User: The target is the bacterial ribonuclease VapC.

Target sequence: MKPILIDTNAYAAFKRGDSEAVFIVQRAPLVAVNSVILGELLGGFALGLREEANRRELVSFLNSPRVVVLPLDRHTADNYAVVYSTLKKAGRPIPTNDMWIAASAIQHRLAIYSFDRHFRSVPGLQTGESVVELEFG

Starting minibinder: SKEIEKKLKQFAEKLKNVVKMDKAGYDELANASFNSAKEVFRKLKASGVSDEDIEKSVRERLKGYKNFDEYMDVLEKIKQ

Backbone model:
């Protein structure tokens, strides 16, 4: 299994102890989140009833040895422009946040572990919700 | 002390991840892992652990690994 990027719904599955989510996170040689995914998580926590507990749990996750945070930079922006123009020309737009997440994954040669089907619209991007899809998809 | 031991263990593992990503040809992920290791190093220093004690812990935990010299090279770069 190559290094993976996980999005907000994959993180949620991991946190609730979903057995395949736990297995995927433990099997990947590196687990990444980018600044957009962090913003989505923190924003959701701020609207909920357990903000401080959720923030502490996130900090613990980010401190895990195989977990890294990826900032957006101008190479991410270059990849974003490719994703944006490709999807627009194909008539298959996806949410802006998903395009930034896809751009990070392309930049760093990551597979995306996510239940969001929007990533499947991005050509050349390896994505899935299972071990099989992340290894063979 | 128990918290410090946990951070020392995390630091050693993050050094291994830097070298692992670099050898696999993931240069930008290796840099992200380096920055992550550097942050743990700063927290150890803020907790009062000396450079010498951090290095001693890393040597003790990682001696015998084939990439030991590369791990120590990463540590030296972090200390700068």
């Amino acid at each position: 299994m190559k290094p993976i990027l996980i999005d907000t719904n994959a993180y949620a599955a991991f946190k609730r102890g979903d057995s395949e989510a736990v297995f995927i996170v433990q099997r990947a040689p590196l687990v990444a989140v980018n600044s957009v995914i962090l913003g989505e998580l923190l924003g959701g926590f701020a609207l909920g009833l357990r903000e401080e507990a959720n923030r502490r749990e996130l900090v613990s996750f980010l401190n895990s040895p195989r977990v890294v945070v990826l900032p957006l930079d101008r190479h991410t922006a270059d990849n974003y422009a490719v994703v944006y123009s490709t999807l627009k020309k194909a008539g298959r737009p996806i949410p802006t946040n998903d395009m930034w997440i896809a751009a990070s994954a392309i930049q760093h040669r990551l597979a995306i572990y996510s239940f969001d089907r929007h990533f499947r619209s991005v050509p050349g991007l390896q994505t899935g919700e299972s071990v099989v899809e992340l290894e063979f998809g | 002390s128990k918290e410090i031991e946990k951070k020392l263990k995390q630091f050693a593992e993050k050094l291994k991840n830097v070298v692992k990503m670099d050898k696999a040809g993931y240069d930008e992920l290796a840099n992200a892992s380096f920055n992550s290791a550097k942050e743990v190093f700063r927290k150890l220093k803020a907790s009062g652990v000396s450079d010498e004690d951090i290095e001693k812990s890393v040597r003790e935990r990682l001696k015998g690994y084939k990439n030991f010299d590369e791990y120590m090279d990463v540590l030296e770069k972090i200390k700068q």

Everything said here about structures and binding comes from computational predictions, not measurements. What does E28S, in the binder's second helix, do?

Reply: E28S is predicted to boost binding greatly. The starting design cannot be placed reliably on the target, whereas Ser28 rests against target His108 and hydrogen-bonds to it and to the Gln107 backbone. A short hydroxyl side chain probably lets the helix approach closely while satisfying these polar groups. This mutant becomes the current lead.

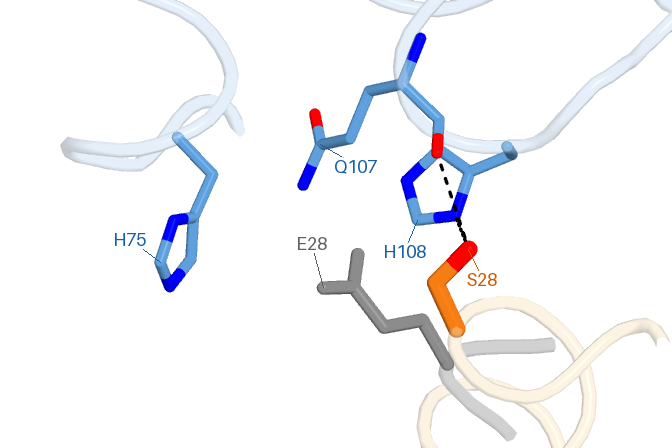
E28S, with the old side chain in gray, the new one in orange, and target His75, Gln107 and His108 in blue. Only one of the repeated predictions is pictured each time, with dashes for its possible hydrogen bonds; the text goes by what most predictions agree on, which may be fewer bonds.

User: What about adding Q10L/S36A, in the first and second helices?

Reply: The pair is predicted to be beneficial and is carried forward. Gln10's hydrogen bond to the target's Asn63 backbone gives way to light contact between Leu10 and target Asn63, Ser64 and Pro65. Position 36 grazes target Val68 before and after, while binder Lys14 gains a hydrogen bond to the Ser64 backbone. Both new residues favor helices, which may help, but neither can be credited alone.

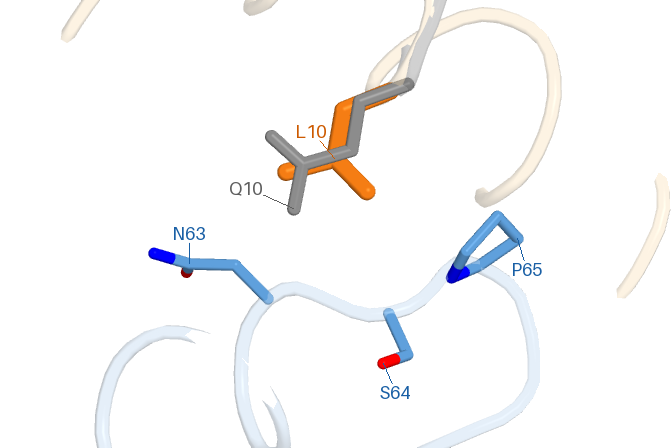
Q10L beside target Asn63, Ser64 and Pro65.

User: How does M21S, in the first helix, fare?

Reply: It is predicted to diminish binding sharply, so Met21 stays. Methionine lies against target Pro3 and Leu30, whereas serine only brushes Leu30. Packing against target His108 also shifts from binder Leu29 to Ser28. Serine seems too small and polar to cover this hydrophobic patch.

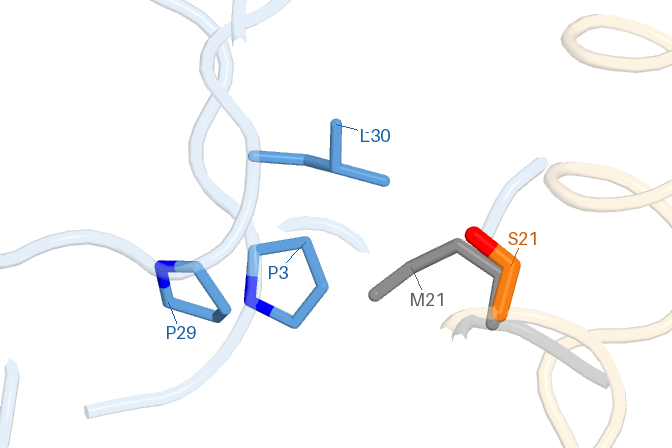
M21S near target Pro3, Pro29 and Leu30.

User: And G25D/L29S, in the binder's loop and second helix?

Reply: This mutant is predicted to be strongly deleterious and is dropped. In the current lead, the Gly25 backbone hydrogen-bonds to target Arg109, and Leu29 nestles among target Pro3, Leu30, His108 and Leu110. The mutant has no reliable binding mode. Serine may remove a hydrophobic anchor and aspartate may strain the loop, but their effects cannot be separated.

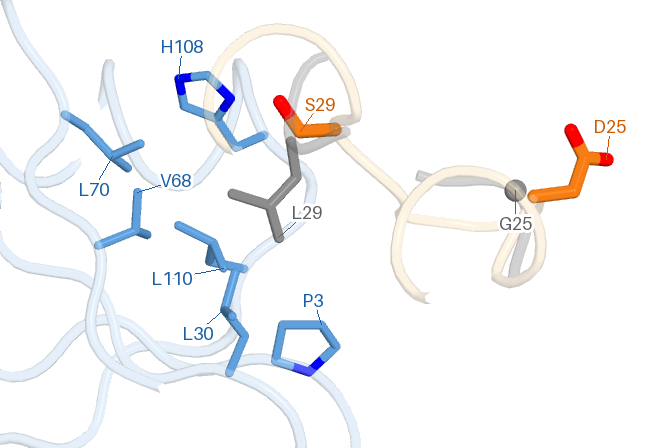
G25D/L29S laid onto the earlier design's pose, with target Pro3, Leu30, Val68, Leu70, His108 and Leu110.

User: What happens with M21Q?

Reply: Glutamine is predicted to diminish binding, and the current lead stands. Gln21 only skims target Pro3, Pro29 and Leu30, giving up methionine's close fit, and binder Lys20 loses its hydrogen bond to the Pro29 backbone. Glutamine is about as long as methionine, which suggests that the site needs nonpolar character as well as reach.

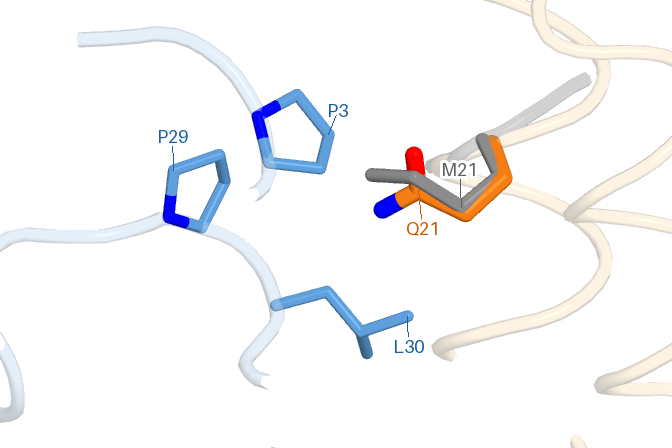
M21Q with target Pro3, Pro29 and Leu30.

User: What does Y26K do in the loop?

Reply: It is predicted to be highly deleterious, so Tyr26 is retained. The tyrosine leans on target Pro3 and Arg109. Lysine keeps the Pro3 contact but brings a positive charge close to Arg109, probably exchanging favorable ring packing for repulsion.

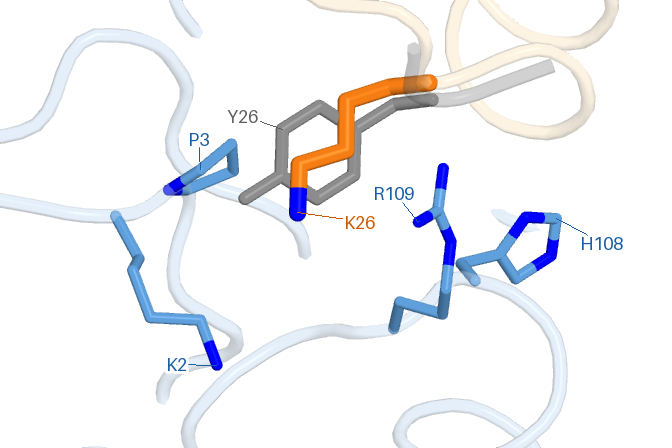
Y26K among target Lys2, Pro3, His108 and Arg109.

User: How about L10F/S33Y, in the first and second helices?

Reply: Together they are predicted to diminish binding greatly, and neither is kept. Leu10 and Ser33 make only glancing contacts, while Phe10 presses on target Asn63, Ser64 and Pro65, and Tyr33 meets target Leu30, Arg66 and Val68, hydrogen-bonding to the Arg66 backbone. However, binder Lys14 trades its bond to the Ser64 backbone for bonding and packing at Pro65, and binder Lys20 loses its hold on target Pro29. The added bulk may displace the first helix, though this mutant cannot show which ring is responsible.

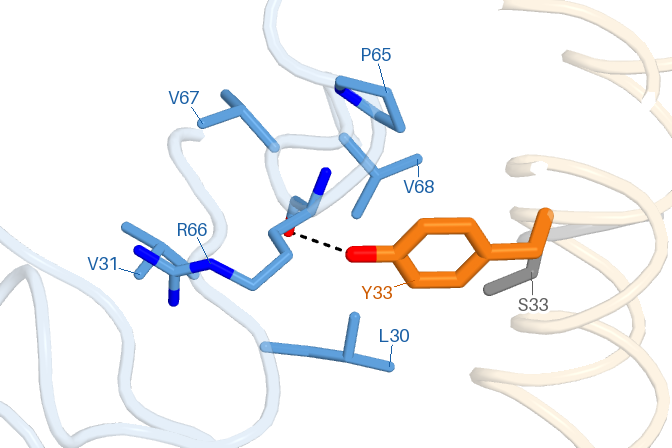
S33Y with target Leu30, Val31, Pro65, Arg66, Val67 and Val68.

User: What is the effect of S28E on the current lead?

Reply: Restoring glutamate is predicted to be deleterious, so Ser28 remains. Glu28 lies against target Gln107 and His108 but lacks serine's hydrogen bonds to them. Contact alone apparently does not substitute for a well-placed hydroxyl.

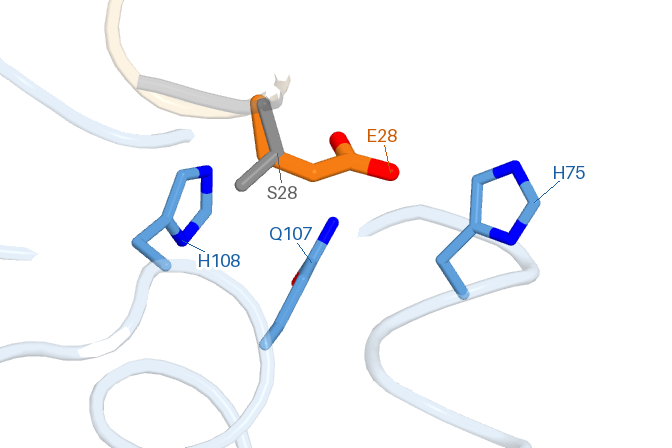
S28E beside target His75, Gln107 and His108.

User: And S28H?

Reply: Histidine is predicted to diminish binding severely and is not adopted. It sits against target His108 without serine's hydrogen bonds. Farther away, binder Asn17 loses its packing on target Leu30, and binder Lys20 its bond to the target's Pro29 backbone, suggesting that the ring shifts how the binder sits.

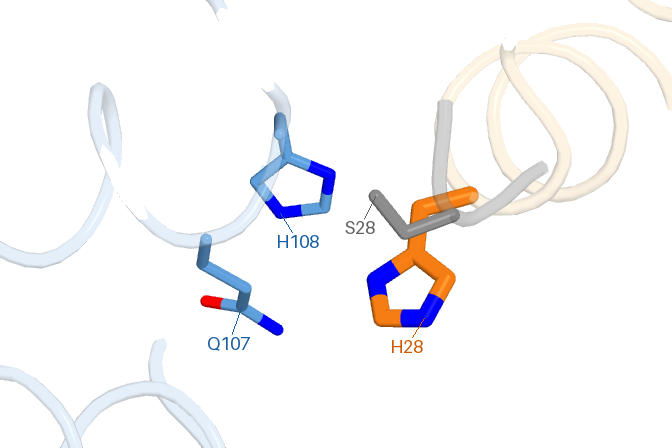
S28H next to target Gln107 and His108.

User: What comes of K14V, in the first helix?

Reply: This replacement is predicted to be strongly deleterious, and Lys14 stays. Lysine reaches the backbone of target Ser64 and Val67, where its amino group can donate hydrogen bonds to carbonyl oxygens. Valine merely grazes target Pro65. Its lack of both length and a side-chain donor likely explains the loss.

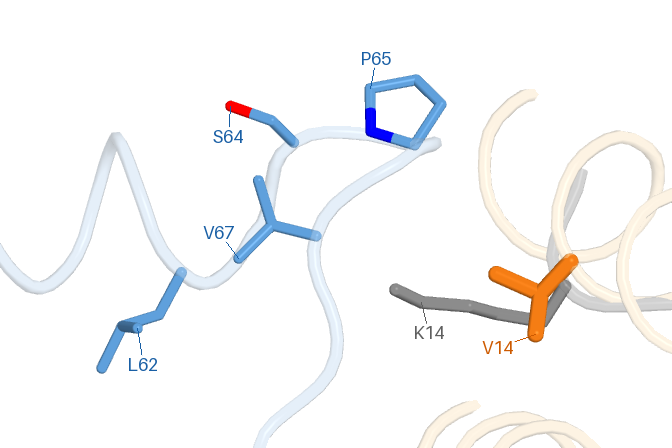
K14V with target Leu62, Ser64, Pro65 and Val67.

User: How does K6E, earlier in that helix, compare?

Reply: K6E is predicted to be neutral, leaving the current lead unchanged. Neither lysine nor glutamate makes persistent contact with the target here, which is consistent with the position tolerating a charge reversal.

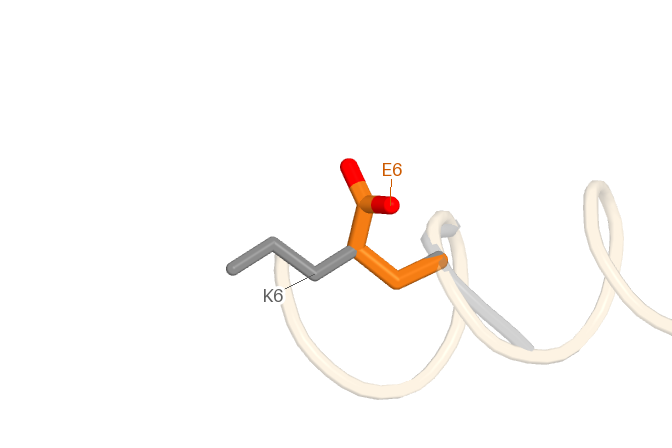
K6E, with no target residue close enough to be drawn.

User: What about E13R, also in the first helix?

Reply: Arginine is predicted to diminish binding and is set aside. Both the old and new side chains rest on target Pro65, so the contacts do not explain the difference.

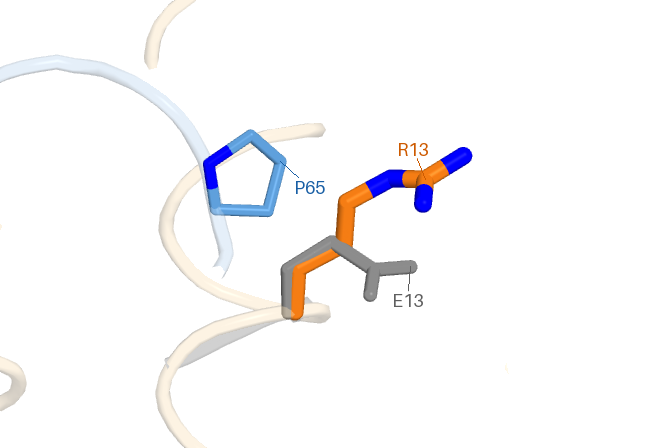
E13R beside target Pro65.

User: What does A32I do in the second helix?

Reply: A32I is predicted to boost binding, and this mutant becomes the current lead. Alanine scarcely reaches target Val68, Leu70 and His108, while isoleucine fits against these and Pro71. Binder Leu10 and Lys14 also settle onto target Pro65, with Lys14 hydrogen-bonding to its backbone. Binder Ser28 loses its bond to the target's Gln107 backbone, but better coverage of a largely hydrophobic surface plausibly outweighs that.

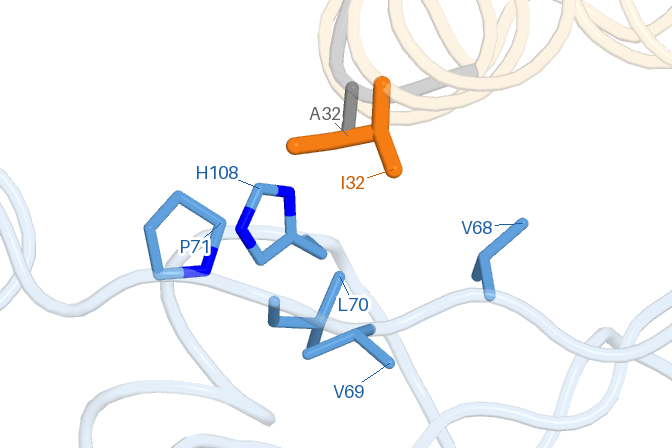
A32I among target Val68, Val69, Leu70, Pro71 and His108.

User: And S33A, next door?

Reply: It is predicted to be neutral and is not carried forward. Serine's faint contacts with target Leu30 and Val68 disappear, as does binder Lys14's packing on target Pro65. The hydroxyl at position 33 therefore seems to contribute little.

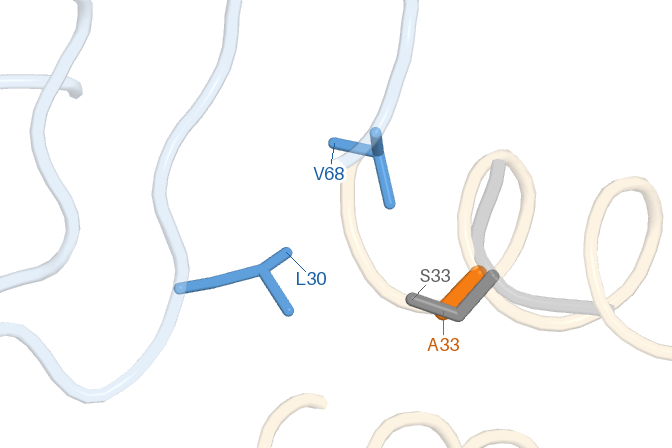
S33A near target Leu30 and Val68.

User: How does Y26L fare?

Reply: Leucine is predicted to diminish binding drastically, so the loop keeps Tyr26. Without the ring lying against target Pro3 and Arg109, no dependable placement on the target emerges. Taken with Y26K, this suggests that neither a long chain nor simple hydrophobicity replaces tyrosine's flat aromatic surface.

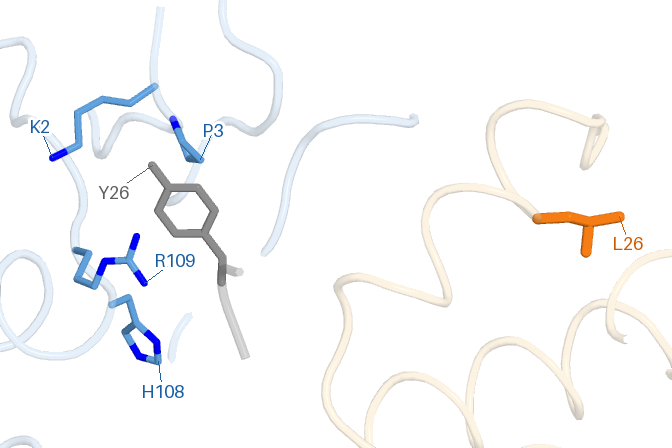
Y26L laid onto the earlier design's pose, with target Lys2, Pro3, His108 and Arg109.

User: What about S33Y on its own?

Reply: It is predicted to be highly deleterious, and Ser33 stays. Tyrosine presses on target Leu30 and Val68, which serine only brushes, and hydrogen-bonds to the backbone of target Pro65 and Arg66. Yet binder Lys14 loses its bond to target Ser64 and its packing on Pro65, and binder Asn17 loses its packing on Leu30. Since alanine is tolerated, bulk is the likely problem: the ring appears to gain contacts at the first helix's expense.

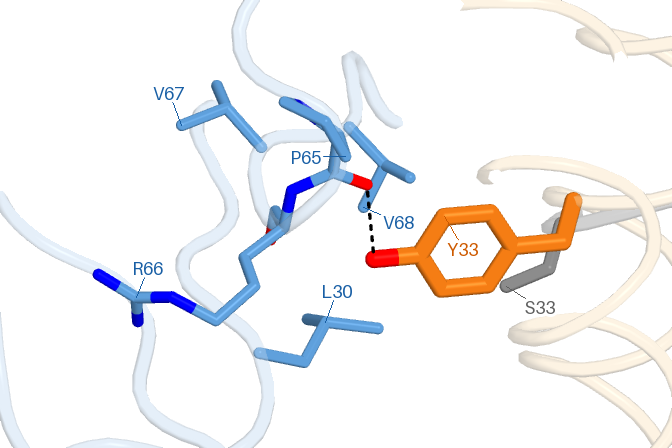
S33Y beside target Leu30, Pro65, Arg66, Val67 and Val68.

User: What happens with E13G/N17V, both in the first helix?

Reply: The combination is predicted to be beneficial and becomes the current lead. Gly13 keeps just a trace of glutamate's contact with target Pro65. Val17 lies against target Arg66, replacing asparagine's packing on target Leu30 and hydrogen bond to the Pro65 backbone. Binder Leu10 gains packing on target Ser64 and binder Met21 on target Pro29, although binder Lys20 loses its bond to the Pro29 backbone. The helix may seat more snugly, but neither replacement is tested alone.

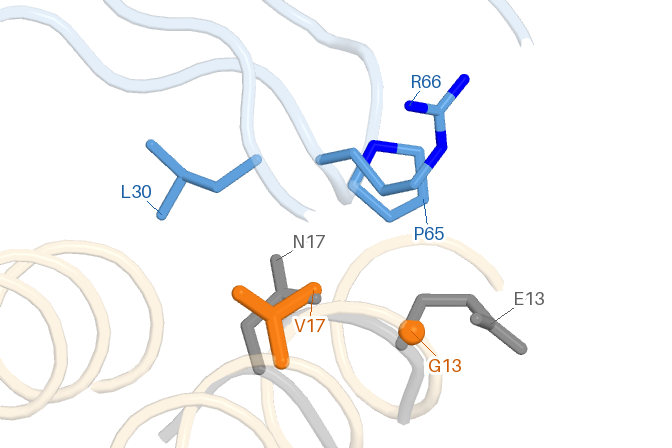
E13G/N17V with target Leu30, Pro65 and Arg66.

User: Which design is best overall, and what does this target want from a binder?

Reply: The best carries Q10L/E13G/N17V/E28S/A32I/S36A. It has a confidently modelled interface and is predicted to bind far better than the start.

Final sequence: SKEIEKKLKLFAGKLKVVVKMDKAGYDSLANISFNAAKEVFRKLKASGVSDEDIEKSVRERLKGYKNFDEYMDVLEKIKQ

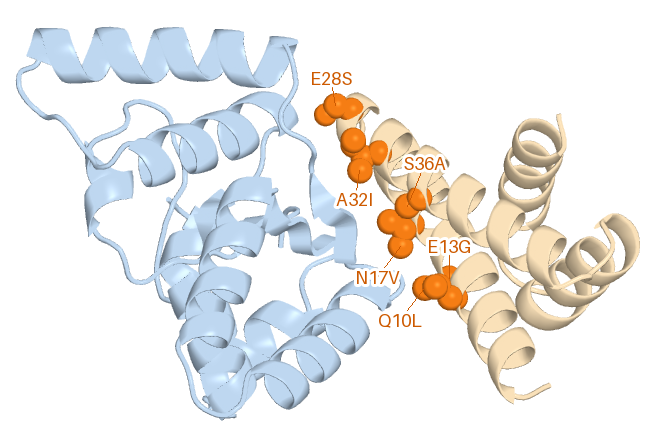
The whole final complex, with the target in pale blue, the binder in pale orange and side chains that differ from the start as orange spheres.

The predictions favor nonpolar coverage of the target's strands and neighboring loops: binder Met21 on target Pro3, Pro29 and Leu30, binder Leu29 among target Pro3, Leu30, His108 and Leu110, and binder Ile32 on target Val68, Leu70 and His108. In the binder's loop, they favor aromatic Tyr26 against target Pro3 and Arg109, beside Gly25, whose backbone bonds to that arginine.

The favored polar side chains have a particular reach: a long donor, binder Lys14, for the backbone of target Ser64, Pro65 and Val67, and a small hydroxyl, binder Ser28, for target His108. Binder Leu10, Val17 and Lys20 add packing, though their individual value is not isolated.

On the binder, the predictions argue against polar replacements at 21, lysine or leucine at 26, larger residues at 28, a short nonpolar residue at 14, arginine at 13 and the G25D/L29S pair. They also favor keeping position 33 small, since tyrosine's extra contacts there come with the loss of existing ones.